The target was a bacterial universal stress protein: MKLMKVLIATDGGKHSEMAIEAVKMLNVAELTEIRIISVVDMSVPLAIDVYAGYLPSTAEIEKAAKENAESIVKAASEKVAEILKGTDVEITNEVLTGSPESCIVETAERMKADLIIVGSHSYNRWERLLLGSVSDSVIHHAPCSVLVVKGHK

The starting design was a 93-residue minibinder: SNPDEYYLLFPPPKPEVIEVDEDQEIEDPEVKKKIKKAVKKLRKKAKKMVKKMRKLLLEQGIEPEVSYETSPEKLPGGKIAVWLTPIFRWLAN

Predicted complex (target, then binder):
């Protein structure tokens, strides 16, 4: 049948774990590639717990955010690898900087993804909005189906 | 406690484009009537795909709720693009 490529977008935290666990629902026999990304959005205030009596520069804040995101995608990749242990599925990861909506869509197009998996923070009436901060634009411009996993704890 | 929720969304196919007067807004009752007709047409076009996907999910032991999200978009030249996105929802156990 079709050889499936999956993009997982994680924003770090409990919700990204729910999106990772959704891999268990996939038909492994058709799965060839999983790419895991995290998007650092520098247009939103970053919650970096740095209180050491001096304030890092903007460049230091960005570097710390990227290093944290790299740790997150590596941990997610390890979880996916454990779920898919014993398979030939290629697992890759990447940290991107920019708008989450644009990065997700552009990455899906570049890799020719067949499915995008994302987690949702808290609920928001999803019948009008899918991911809280993810707009209708992502839904209309995604090149493939989107699976949203909404966690409740 | 509530179980986790899964939403599977299909990218919408080509939208239905309706013609309206250039000064009409989406809230205009006549425009809403045209949008409602376009939505009905889009649901009819999606029927086979929705039925097929629901069957595939049922075969995997998933009993989804099916709903539709409607998004009208105003275009230049007195046109409105009407999008319809089928959404399959189910709970994780």

The site centred on a target strand running from V146 to K150. The binder's first strand paired with it, with backbone hydrogen bonds joining binder E5, Y7 and L9 to target K150, V148 and V146. Binder Y6 and W90 covered a hydrophobic patch around target M25 and L147, while binder L9 lay against target L130 and I139. All structures here were computed, and every gain, loss or tie is likewise an estimate, with nothing measured.

## Candidate 1: D4V

The predicted effect of D4V was strongly positive. In the binder's first strand, D4 had rested on target M18 and hydrogen-bonded to the backbone of target H152. Valine only grazed target M18, V149 and K150, while binder M53 gained a contact with target M1. Valine favors strand geometry and avoids placing a charge beside nonpolar side chains, which may have outweighed the lost hydrogen bond. This became the working design.

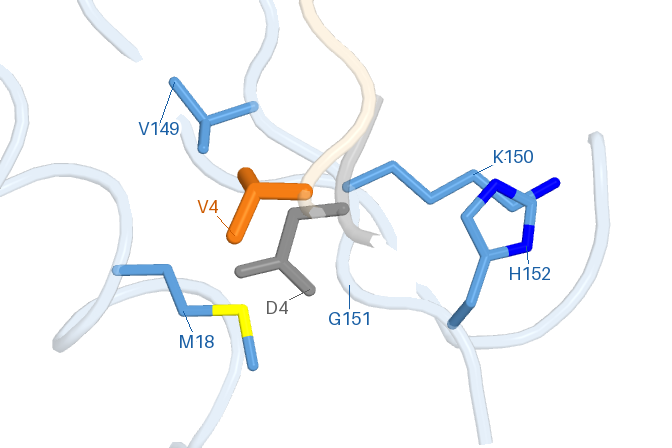
D4V, with the old side chain in gray, the new one in orange, and target M18, V149, K150, G151 and H152 in blue. Throughout, dashed lines are the polar contacts of just the one model drawn; the text follows the consensus of the predictions, so the two can differ.

## Candidate 2: W83Y

W83Y was predicted to be harmless but offered no gain, so it was not kept. Tyrosine leaned on target H140 from the binder's fourth strand, as tryptophan had, suggesting that a smaller ring was sufficient. The contact between binder M53 and target M1 disappeared without evident cost.

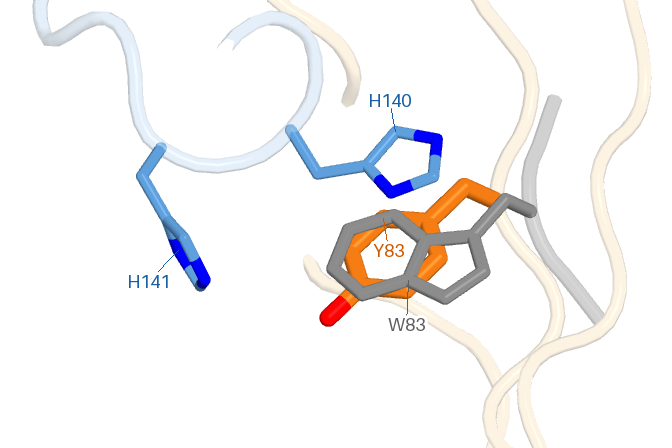
W83Y beside target H140 and H141.

## Candidate 3: Y7N+W83N

Y7N+W83N ranked lower than the working design. Binder N7 kept the backbone pairing with target V148 and reached target L130, but N83 made only slight contact with target H140. Binder T85 also lost target I139, although binder L91 gained target H152. Exchanging two aromatics for asparagine, a poor strand former, may have weakened the sheet, but neither substitution was tested alone.

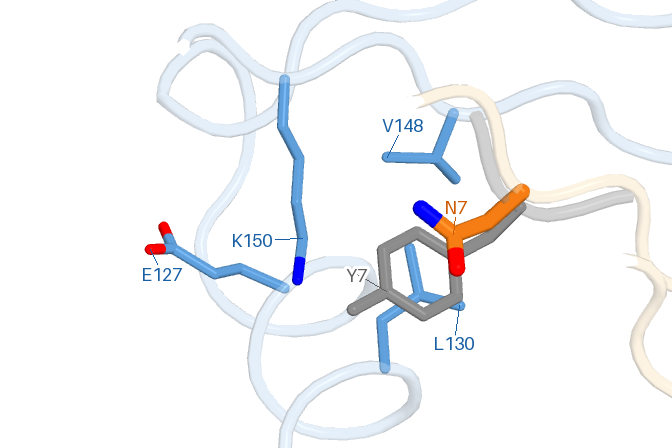
Y7N with target E127, L130, V148 and K150.

## Candidate 4: E5L+W83L

Together, E5L+W83L had a neutral predicted effect, and the working design stayed as it was. Binder L5 retained the backbone bond and packing with target K150 but gave up target H152. Binder L83 had no consistent partner, so the tryptophan's contact with target H140 appeared dispensable here.

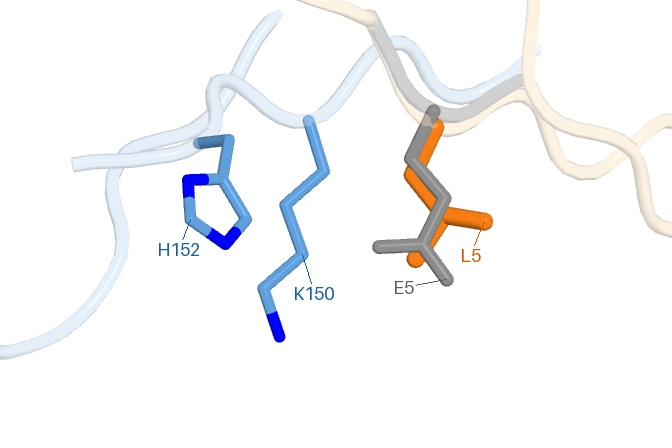
E5L next to target K150 and H152.

## Candidate 5: Y7K+Q60E

Y7K+Q60E ranked level with the working design and was not adopted. Binder K7 still paired with target V148, and E60, in the binder's helix, brushed target M25 where glutamine had made no stable contact. The binder shifted, with its K52 forming a salt bridge to target D114 and its K55 reaching target N27 and E30. Packing against target K150, M1 and I139 was lost, so gains and losses may have cancelled.

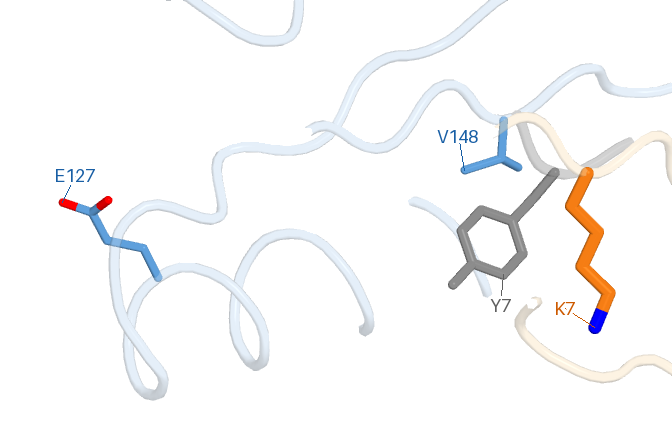
Y7K near target E127 and V148.

## Candidate 6: P11N+E69D

The prediction for P11N+E69D was essentially unchanged, and neither was retained. P11, in the loop after the binder's first strand, had sat against target C144 and S145. Asparagine stayed on C144 and added hydrogen bonds to target P143 and S145, perhaps compensating for the lost proline ring. In the binder's third strand, D69 just reached target L129, whereas E69 had lacked a regular partner.

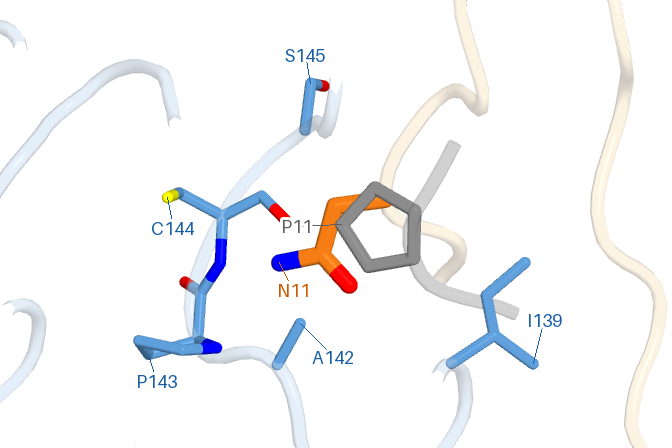
P11N alongside target P143, C144 and S145.

## Candidate 7: P11I+W83Q

P11I+W83Q was predicted to be harmful. Binder I11 contacted target P143 and C144 instead of C144 and S145, and binder Q83 kept little of the contact with target H140. Binder L8 also came away from target L147. A branched residue in the loop might have disturbed the adjoining strand, though the substitution at 83 could have contributed.

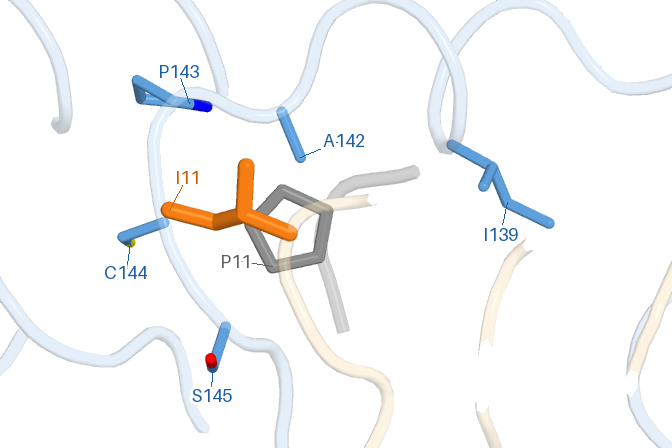
P11I facing target I139 and A142 through S145.

## Candidate 8: W83H

On its own, W83H made no appreciable difference to the ranking, and tryptophan stayed. Histidine failed to hold the contact with target H140 and found no lasting replacement. This was cleaner evidence that the binder depended little on that contact.

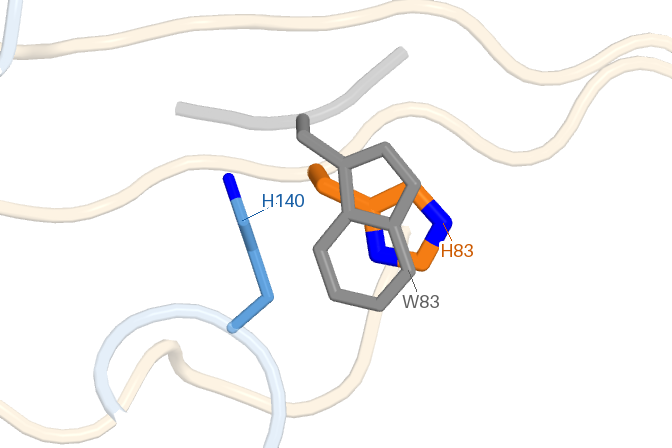
W83H with target H140.

## Candidate 9: Y6I+P12A

Y6I+P12A had a strongly negative predicted effect. Binder Y6 had spanned target M25, L147 and V149, while binder loop residue P12 had only skimmed target I139 and H140. The variant could not be placed reliably on the target, leaving no new contacts to interpret. Losing the broad aromatic ring over a hydrophobic patch is a plausible cause, but removing proline may also have loosened the loop.

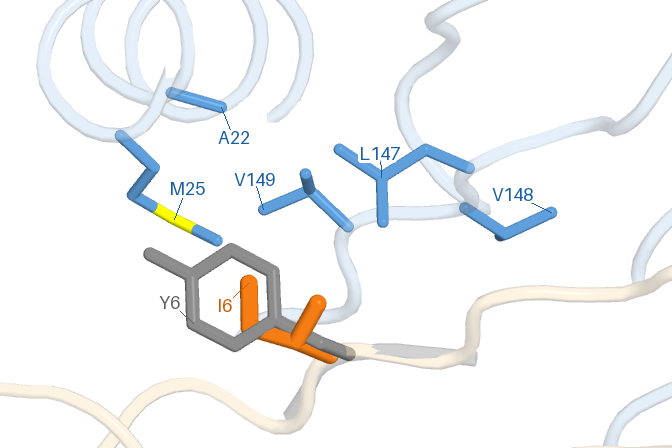
Y6I among target A22, M25, L147, V148 and V149.

## Candidate 10: E5L

Tested alone, E5L was predicted to be harmless, with no benefit to carry forward. Leucine again preserved the backbone bond and packing with target K150 while losing target H152, and binder M53 left target M1. Strand pairing uses main-chain atoms, which probably explains why such different side chains both served.

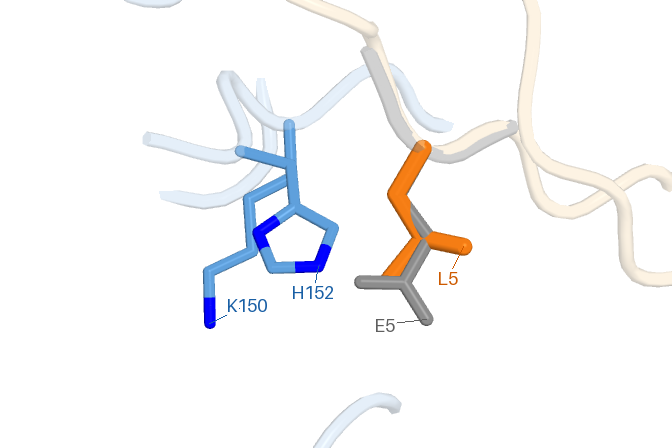
E5L beside target K150 and H152.

## Candidate 11: P11T+S71E

The pair P11T+S71E ranked lower. Binder T11 kept proline's contact with target C144 and hydrogen-bonded to the backbone of target C144 and S145. In the binder's third strand, E71 met target H140 more fully than serine had, while binder T85 lost target I139. The added contacts brought no net benefit, and the pattern did not reveal which substitution was responsible.

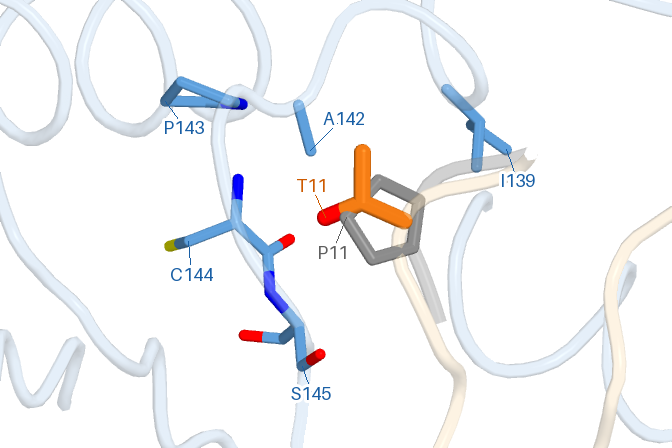
P11T near target I139, P143, C144 and S145.

## Candidate 12: Y7E+W83Y

For Y7E+W83Y, the predicted effect was negative. Binder E7 kept its backbone bond to target V148 and added a salt bridge to target K150, while binder Y83 only grazed target H140. The binder also gained contacts with target V148, G151 and H152. Since W83Y alone had been neutral, Y7E was the likelier cause. The added contacts did not explain the drop, though glutamate may have been costly to shield from water here.

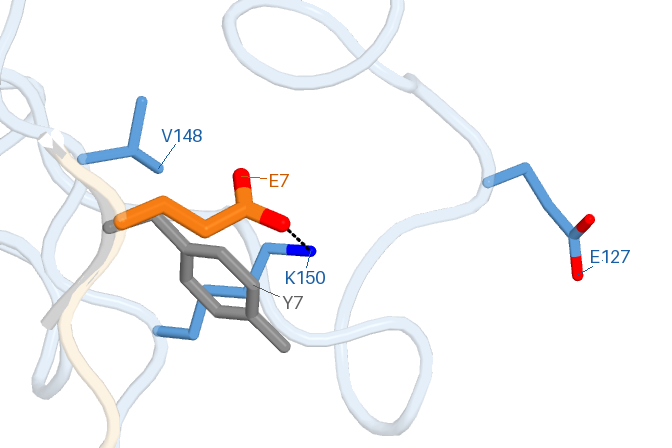
Y7E with target E127, V148 and K150.

## Candidate 13: P11F+W83S

P11F+W83S came out lower than the working design. Binder F11 touched target C144 and S145 as proline had, and binder S83 replaced packing against target H140 with a hydrogen bond. Reduced loop rigidity or a smaller covered surface could account for the result, but the two effects could not be separated.

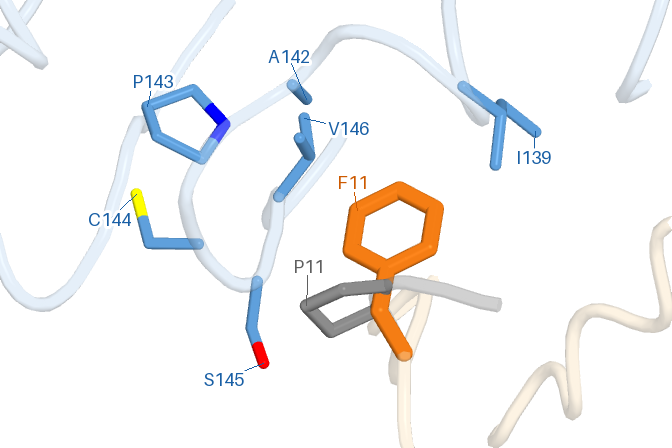
P11F against target I139 and A142 through V146.

## Candidate 14: V4Y

V4Y was predicted to be harmful. Tyrosine pressed against target M18 and V149, which valine had only brushed, and packing on target K150 passed from binder E5 to binder Y7. Fuller contact therefore did not help. Taken with D4V, this suggested that binder position 4 suited a compact, nonpolar strand former better than either a charge or a large ring.

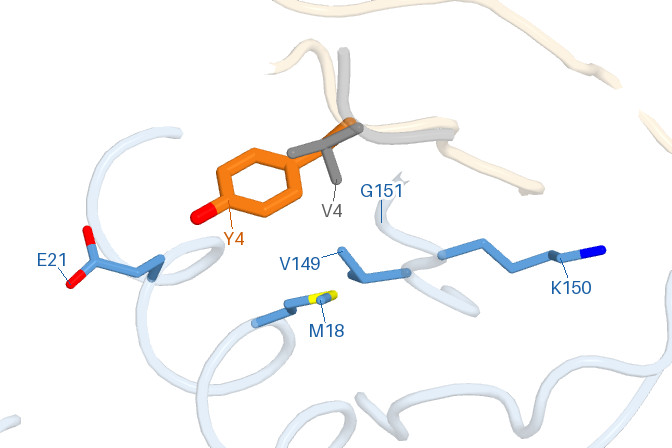
V4Y amid target M18, E21, V149, K150 and G151.

## Candidate 15: K52N

K52N left the ranking about where it was and was not kept. This lysine in the binder's helix had made only glancing contact with target M1, and asparagine made none that persisted. There was presumably little to lose at so peripheral a position.

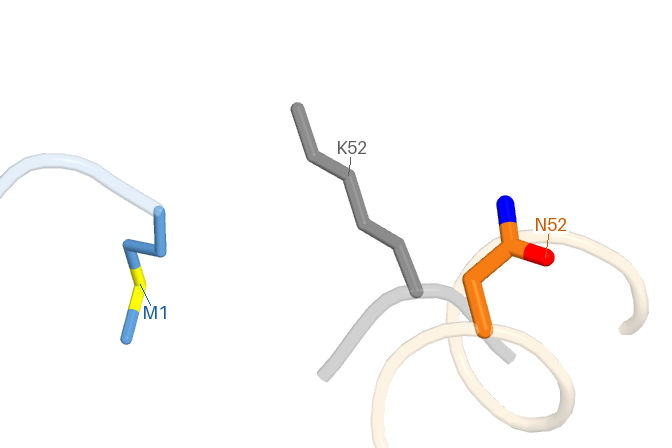
K52N near target M1.

## Candidate 16: E69V+I87V

E69V+I87V ranked much higher and became the working design. In the binder's third strand, V69 lightly touched target L129, L130 and G132, where glutamate had made no stable contact. In the fourth strand, shortening I87 to valine removed a slight contact with target L130. These small differences hardly explained so large a gain. Replacing a charge near two target leucines with a good strand former may have helped, but neither substitution was isolated.

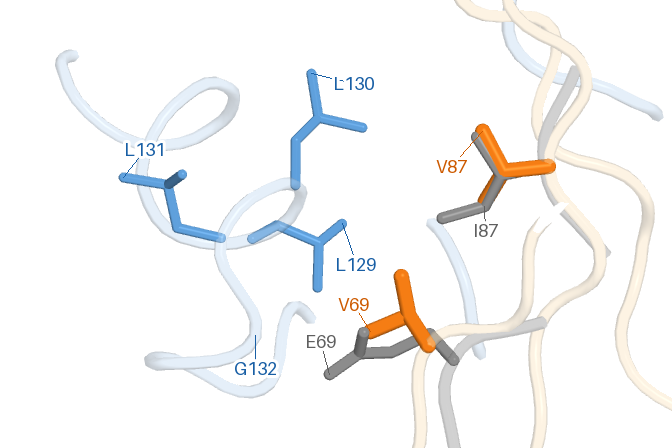
E69V+I87V beside target L129, L130, L131 and G132.

## Candidate 17: L9I+W83L

On the updated working design, L9I+W83L had a negative predicted effect. Binder I9 preserved the backbone bond to target V146 but exchanged target L130 and I139 for L129. Binder L83 still met target H140. The salt bridge from binder E5 to target K150 was lost, as was the contact of binder T85 with target I139. Because W83L had been tolerated alongside E5L, the altered branching at position 9 seemed the more likely problem.

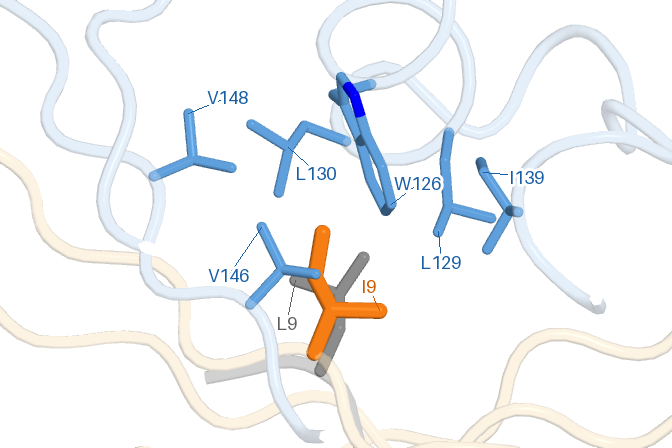
L9I surrounded by target W126, L129, L130, I139, V146 and V148.

## Candidate 18: F10L+L91K

F10L+L91K was predicted to be helpful, and both substitutions were kept. Binder loop residue F10 had skimmed target M1 and S145, and leucine retained only the light touch on S145. Position 91, in the binder's fourth strand, had no consistent target contact before or after. Binder E5 lost its packing and salt bridge with target K150. The contacts did not account for the gain, which might have come from exposing less hydrophobic surface on the binder.

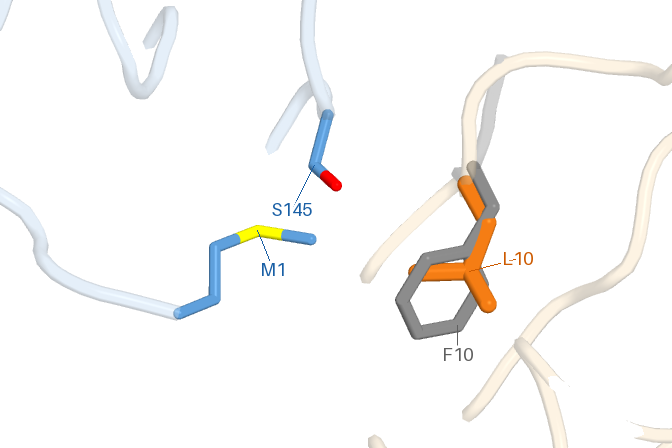
F10L with target M1 and S145.

## The overall best design

Candidate 18 was the best design, carrying D4V+F10L+E69V+I87V+L91K and ranking far higher than the start, with a confidently predicted interface.

Its sequence was: SNPVEYYLLLPPPKPEVIEVDEDQEIEDPEVKKKIKKAVKKLRKKAKKMVKKMRKLLLEQGIEPEVSYVTSPEKLPGGKIAVWLTPVFRWKAN

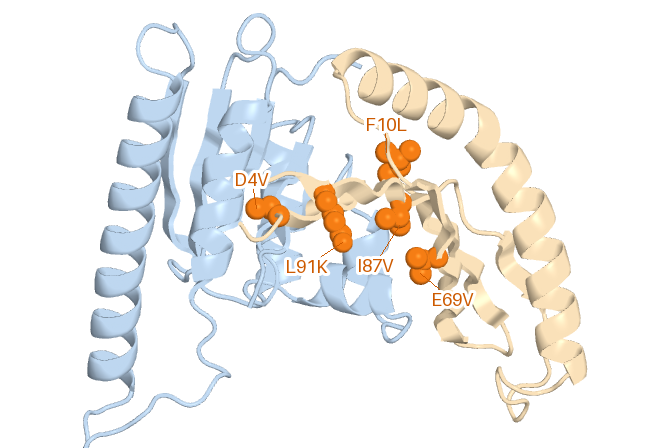
The final complex, with the target in pale blue, the binder in pale orange and the side chains that differ from the start as orange spheres.

## What this target wants from a binder

The predictions favored a binder strand paired with target V146, V148 and K150 through the backbone of binder positions 9, 7 and 5, with hydrophobic side chains on both faces. In the final model, binder Y6 and W90 covered target M25 and L147, with binder L8 also on L147. On the other face, binder Y7 and L9 met target L130, and L9 also reached target W126. Binder V69 and T85 rested on target L129, and binder V87 now contacted target L130. This argued for keeping the aromatics at 6 and 90, although W90 was never varied, along with leucine at 9 and small, uncharged, branched residues facing the target's leucines.

Valine at binder position 4 was the clearest single preference, ranking above both aspartate and tyrosine. The valines at 69 and 87 were supported only as a pair, as were L10 and K91. Binder positions 5, 52 and 83 accepted some substitutions without improving. Proline remained a sound choice at 11, where only the candidate carrying asparagine held level.

The predictions argued most strongly against replacing binder Y6 and P12 together. They also disfavored candidates with glutamate or asparagine at 7, isoleucine at 9, or isoleucine, threonine or phenylalanine at 11, though each came with a second substitution. Extra hydrogen bonds and salt bridges were no guarantee of a higher rank, and both large predicted gains included replacing an acidic strand residue near nonpolar target surface with valine.